Target: molybdate transport system regulatory protein from Hyphomicrobiales.

Target sequence: MAQFANITEGLRFRVVLRPGVALGPGKADLLEAIRDTRSLTAAAGRFDMSYKRGWSLVRELNAAFRSPLVETEKGGSGGGGGARLTELGEFVLARYRQMEADAESAIEAGVADLRQHLADPGQNAGSD

Starting minibinder: PEIPLDEEVLNLSDDEFDAKLEAWAAENGADDAVMFDAMTKYFALRRELYGIEPEPDEDDEDF

Backbone model:
Amino acid sequence: MAQFANITEGLRFRVVLRPGVALGPGKADLLEAIRDTRSLTAAAGRFDMSYKRGWSLVRELNAAFRSPLVETEKGGSGGGGGARLTELGEFVLARYRQMEADAESAIEAGVADLRQHLADPGQNAGSD
Amino acid sequence: PEIPLDEEVLNLSDDEFDAKLEAWAAENGADDAVMFDAMTKYFALRRELYGIEPEPDEDDEDF
Repeated sequence: MAQFANITEGLRFRVVLRPGVALGPGKADLLEAIRDTRSLTAAAGRFDMSYKRGWSLVRELNAAFRSPLVETEKGGSGGGGGARLTELGEFVLARYRQMEADAESAIEAGVADLRQHLADPGQNAGSD
Repeated sequence: PEIPLDEEVLNLSDDEFDAKLEAWAAENGADDAVMFDAMTKYFALRRELYGIEPEPDEDDEDF
């Protein structure tokens, strides 16, 4: 099933770079998985994502920037082609992760304060 | 080998085509380059023959 439901704790950092062009955790996670696995098929499978969905996200990312972020590689005579991040793809991912980390740091105290005011699920038996 | 993109296939829902592509790829040992090209051709033909445009995916928009 989809792993993009709103169940992940913490910041879901998404930025709209211009109308119709957004970069958020889903696209960043996919880029990272492609970098790590060198396969769009494997990367999509990591998130229980269909190949079509992975293809669509890559196509969107490649069209949004001045040059592709992801390239497919033809396999040799024994097969084994894959996908990889281009130099621009590596840069975009690194920049996103840095922006994400900066934003998480900036809201850390606020998040902690709000968490102190969350309701207990009935575990307060009057201790203390 | 080339995945058939006849009228029956082009009228499949996106989920049905994805399943067919995955089965075909497993049977034919297709790599990412072949899969990516097949997907690109599928959507190009749907645009040309039926005027169907792929929509941007916005799964990053939470809540």

All structures and outcomes here are computed, with verdicts on binding drawn from predicted interface quality rather than from experiment.

## Trial 1

Q: With the starting design as the parent, what does M to Y at position 39, in binder helix 3, do?

A: It ranks worse and is dropped. Methionine lies against target K52 and W55. Tyrosine also reaches target Y51, but binder D18 loses its hydrogen bond to the K52 backbone. The rigid ring may fit less easily than flexible methionine.

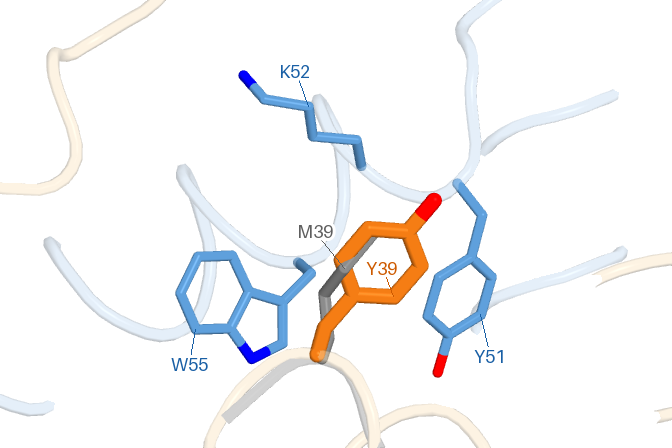
M (gray) to Y (orange) at position 39, with target Y51, K52 and W55 in blue. Here and below, any dashes link polar atoms that lie close in one sampled model; a bond that most other predictions lack is treated as absent in the text.

## Trial 2

Q: How does D to E at position 18, in helix 2, fare?

A: The ranking holds steady, and the parent stays. Both acids touch target K52 and hydrogen-bond to the Y51 and K52 backbone, so the extra length seems tolerated.

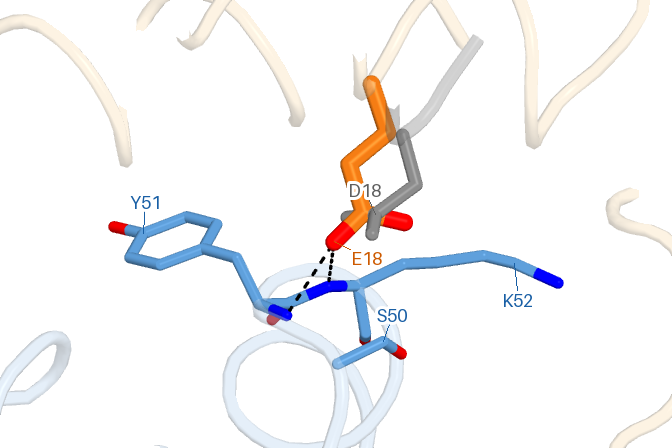
D to E at position 18, with target S50, Y51 and K52.

## Trial 3

Q: What about D to N at position 60, in the binder's tail?

A: The predicted effect is negative. Aspartate grazes target R14, while neutral asparagine settles against target F4. Binder D18 and T40 lose hydrogen bonds to target K52 and W55, respectively, which may outweigh the new contact.

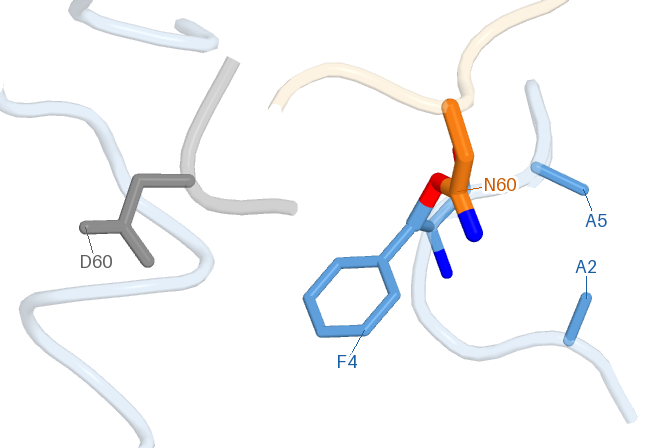
D to N at position 60, with target A2, F4 and A5 and the old binder overlaid on the new pose.

## Trial 4

Q: And D to L at position 60?

A: It ranks about level, so D60 remains. Leucine rests against target R53, with no losses elsewhere. Since it also removes the charge, neutrality alone is unlikely to explain asparagine's result.

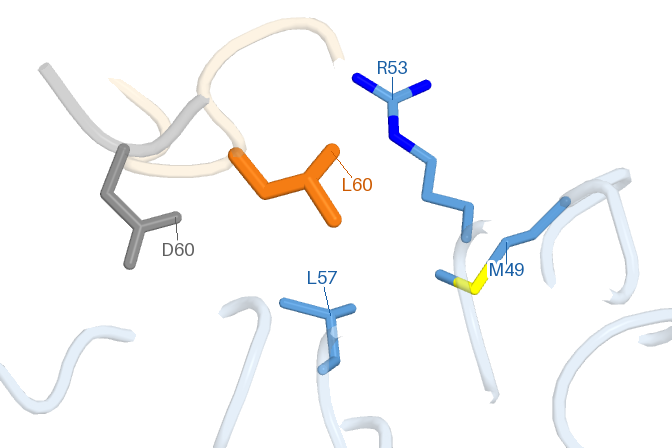
D to L at position 60, with target M49, R53 and L57 and the old binder overlaid on the new pose.

## Trial 5

Q: What follows from D to E at position 32, in helix 3?

A: This mutation is predicted to diminish binding. Both acids hydrogen-bond to target S39 and T41 and the L40 and T41 backbone, donors that suit a carboxylate. Glutamate, however, no longer nestles against L40, and binder F36 and T40 lose hydrogen bonds to target Y51 and W55. Its length may nudge the helix.

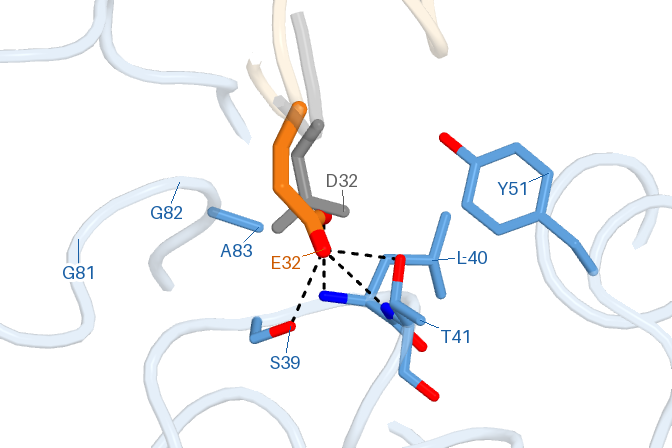
D to E at position 32, with target S39, L40, T41 and Y51.

## Trial 6

Q: What if D to A at position 18 accompanies D to E at position 32?

A: The predicted effect is neutral, and neither is kept. Alanine still touches target K52 but gives up aspartate's hydrogen bonds. Glutamate now retains contact with target L40, and binder T40 keeps its bond. Loosening one anchor perhaps accommodates the longer acid.

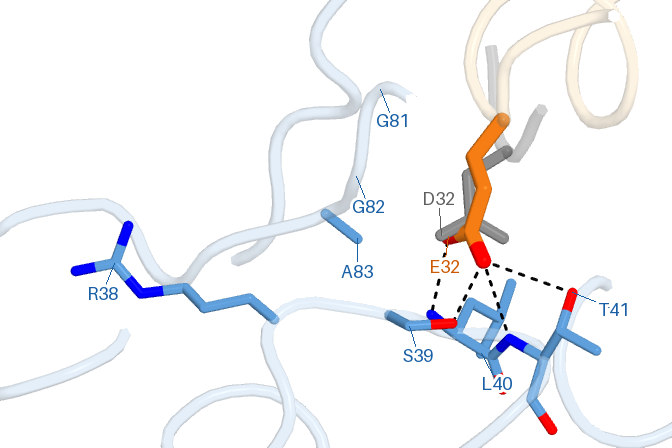
D to E at position 32, with target S39, L40, T41 and G82.

## Trial 7

Q: How do D to T at position 32 and F to W at position 43, both in helix 3, fare?

A: The pair ranks far worse, leaving no reliable model of the complex. Threonine lacks the carboxylate that engages target S39 and T41, and tryptophan may be too large for phenylalanine's place against target K52 and W55. Either or both could be responsible.

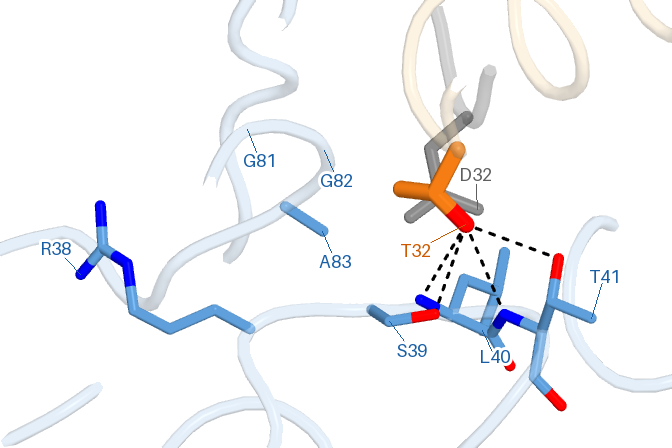
D to T at position 32, with target S39, L40 and T41.

## Trial 8

Q: What does E to Q at position 22, in helix 2, do?

A: It ranks better and becomes the parent. Glutamate only skims target S50 and Y51, whereas glutamine lies against Y51, as binder D18 now does too. A neutral amide is probably easier than a charge to place beside that ring.

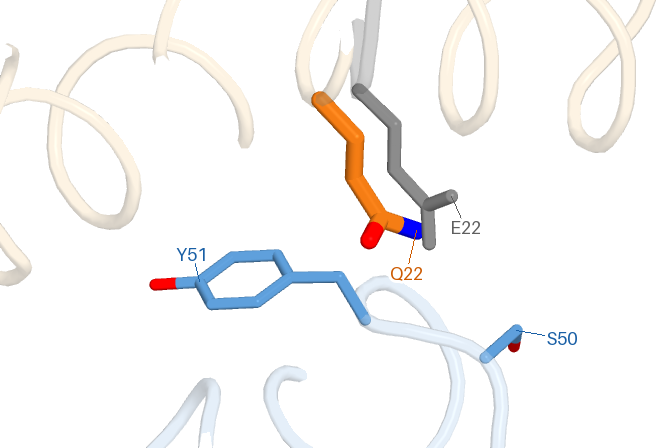
E to Q at position 22, with target S50 and Y51.

## Trial 9

Q: With binder Q22 present, how does M to Y at position 39 fare?

A: The predicted effect is strongly negative, and the binder cannot be placed with confidence. Crowding at target K52 and W55, where methionine sits, is a plausible cause.

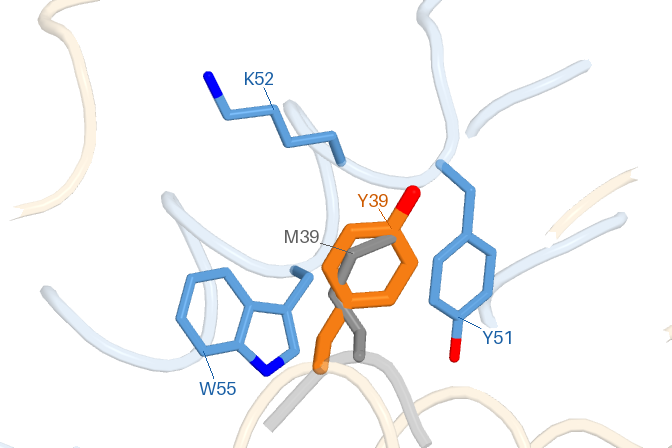
M to Y at position 39, with target Y51, K52 and W55.

## Trial 10

Q: What about R to Y at position 47, in helix 3?

A: The ranking is essentially unchanged, so R47 stays. Neither residue makes a lasting target contact in this parent, which may be why trading a charge for a ring matters little.

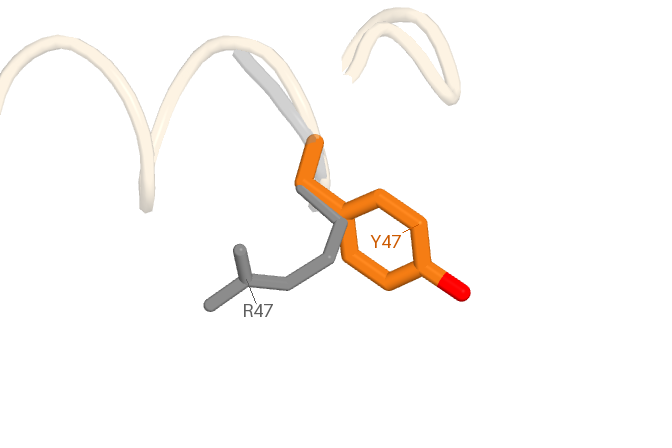
R to Y at position 47, with no target residue near enough to draw.

## Trial 11

Q: How does the Q22 parent respond to D to E at position 32?

A: It ranks worse. Glutamate preserves aspartate's hydrogen bonds but loses its snug contact with target L40, and binder T40 loses its bond to target W55. This echoes trial 5 and again suggests a displaced helix.

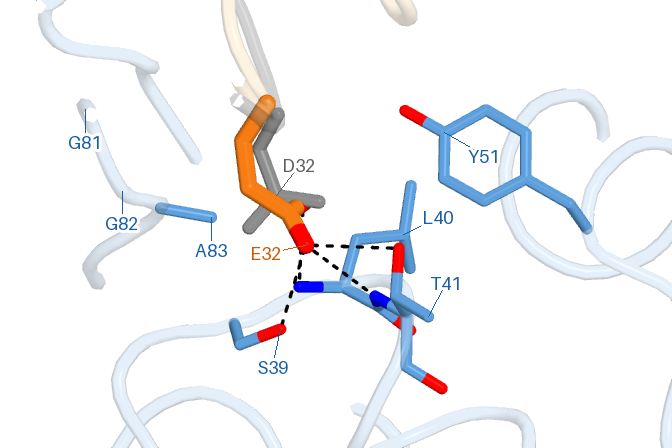
D to E at position 32, with target S39, L40, T41 and G81.

## Trial 12

Q: What comes of A to M at position 33, in helix 3?

A: It is predicted to boost binding and is carried forward. Alanine touches only target K74, while methionine's long, flexible chain spans T72, E73 and K74. Binder A30 also gains a backbone hydrogen bond with target G80. These gains apparently outweigh binder D32's lost bond to target S39.

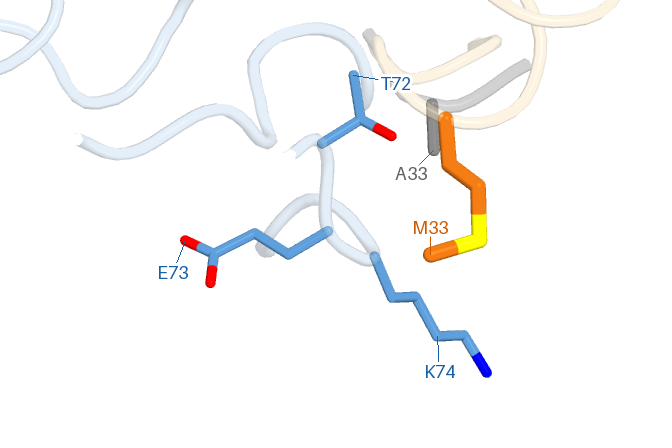
A to M at position 33, with target T72, E73 and K74.

## Trial 13

Q: What do D to Y at position 59 and F to Y at position 63 do in the tail?

A: The predicted effect is positive, and both join the parent. Position 59 has no stable target contact before or after. Either ring at 63 lies against target G26, K27, M49 and L57, while a backbone hydrogen bond moves from target R14 to K27. The contacts do not clearly explain the gain, and neither mutation can be credited alone.

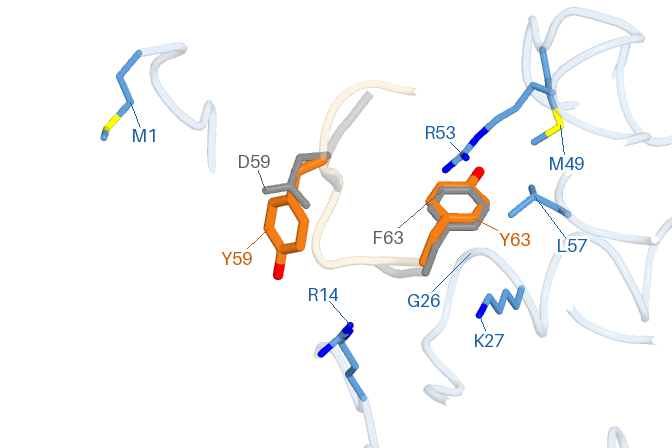
F to Y at position 63 and D to Y at position 59, with target R14, G26, K27, M49 and L57.

## Trial 14

Q: What about D to P at position 31, in the loop before helix 3, with Y to F at position 59?

A: Together they are predicted to diminish binding sharply. Aspartate touches target K74, G75 and G80 and hydrogen-bonds to the G75 backbone. Proline merely brushes G80, and binder A30 loses its bond there. Phenylalanine gains contact with target R14, so the loop disruption seems the likelier cause, though it is not isolated.

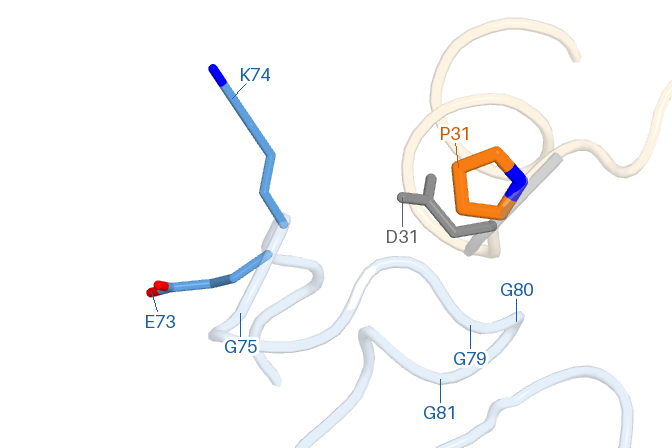
D to P at position 31, with target K74, G75 and G80.

## Trial 15

Q: How does D to L at position 62, in the tail, fare?

A: It ranks worse. Aspartate forms a salt bridge with target R12, touches P25 and shares a backbone hydrogen bond with G26. Leucine keeps none of these, and binder Y63 loses target G26 and K27. The acid probably pins the tail down.

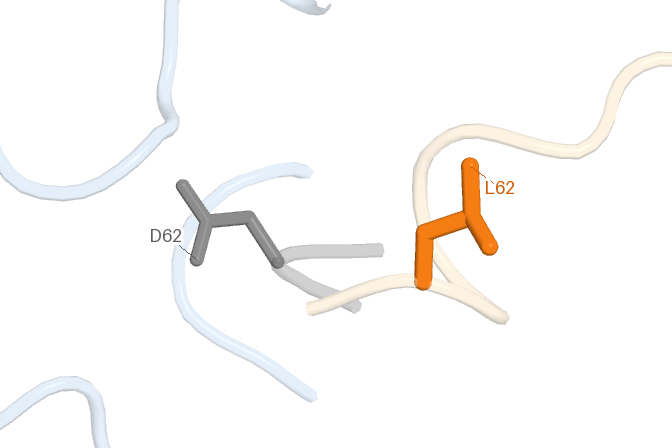
D to L at position 62, with the old binder overlaid on the new pose and no target residue near enough to draw.

## Trial 16

Q: What does M to Y at position 39 do in the current parent?

A: It ranks far worse, with no dependable bound arrangement. The intervening mutations do not seem to make room for a ring in methionine's spot against target K52 and W55.

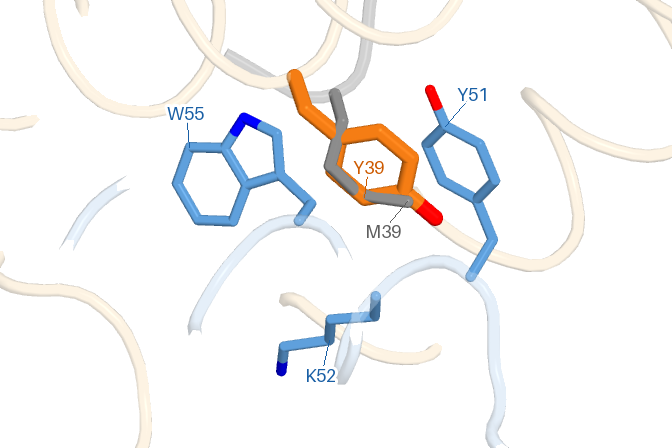
M to Y at position 39, with target Y51, K52 and W55.

## Trial 17

Q: What follows from the reversal, M to A at position 33?

A: The predicted effect is negative, so M33 stays. Alanine touches target T72 and K74 but misses E73, and binder A30 loses its bond to target G80. This supports the value of methionine's reach.

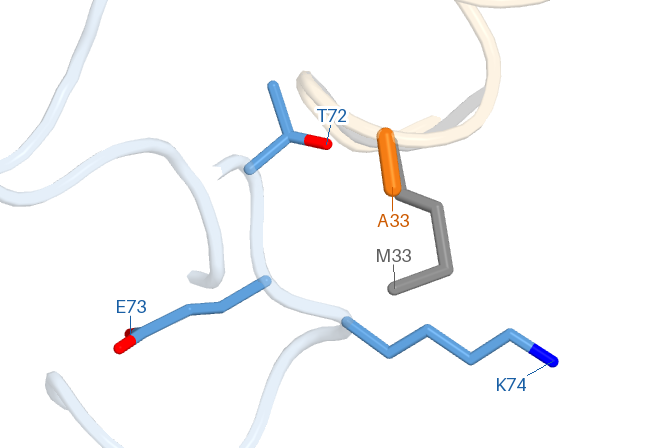
M to A at position 33, with target T72, E73 and K74.

## Trial 18

Q: What about D to E at position 57, in the tail?

A: It ranks about the same and is not adopted. Both acids touch target R53, but the salt bridge moves from R53 to target K52, apparently an even trade.

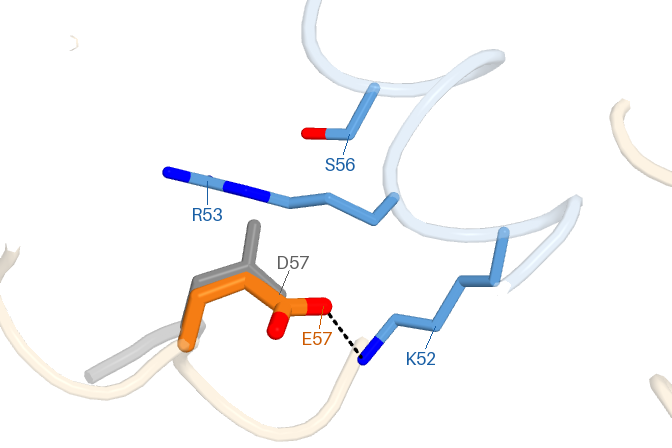
D to E at position 57, with target K52, R53 and S56.

## What the predictions favor

The best design comes from trial 13 and ranks far better than the start, with a confidently predicted interface. It carries E to Q at position 22, A to M at position 33, D to Y at position 59 and F to Y at position 63.

Final sequence: PEIPLDEEVLNLSDDEFDAKLQAWAAENGADDMVMFDAMTKYFALRRELYGIEPEPDEYDEDY

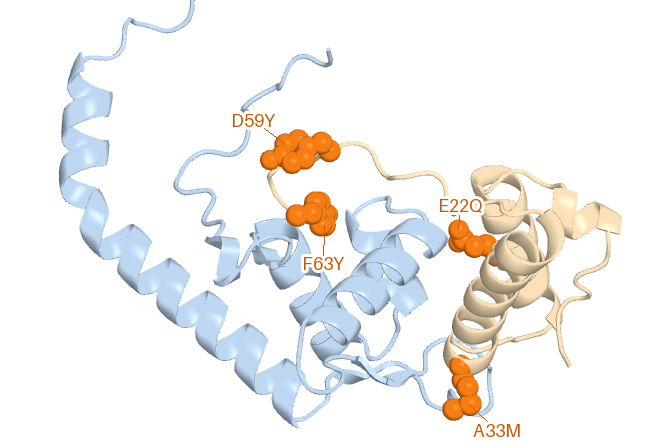
The final complex, with the target pale blue, the binder pale orange and side chains that differ from the start as orange spheres.

The predictions favor a hydrophobic helix face, with binder M35, F36, M39 and F43 covering the region around target Y51, K52 and W55, and binder T40 hydrogen-bonding to W55. They prefer a neutral amide at binder position 22 and methionine's reach at 33. Aspartates at 31 and 32 suit the target's backbone donors, while acids at 14, 57 and 62 pair with target K52, R53 and R12. An aromatic ring at binder position 63 covers target M49 and L57.

In the binder, the predictions disfavor tyrosine at 39, glutamate alone at 32, asparagine at 60 and leucine at 62. Proline at 31, threonine at 32 and tryptophan at 43 are suspect, though each appears only alongside another mutation.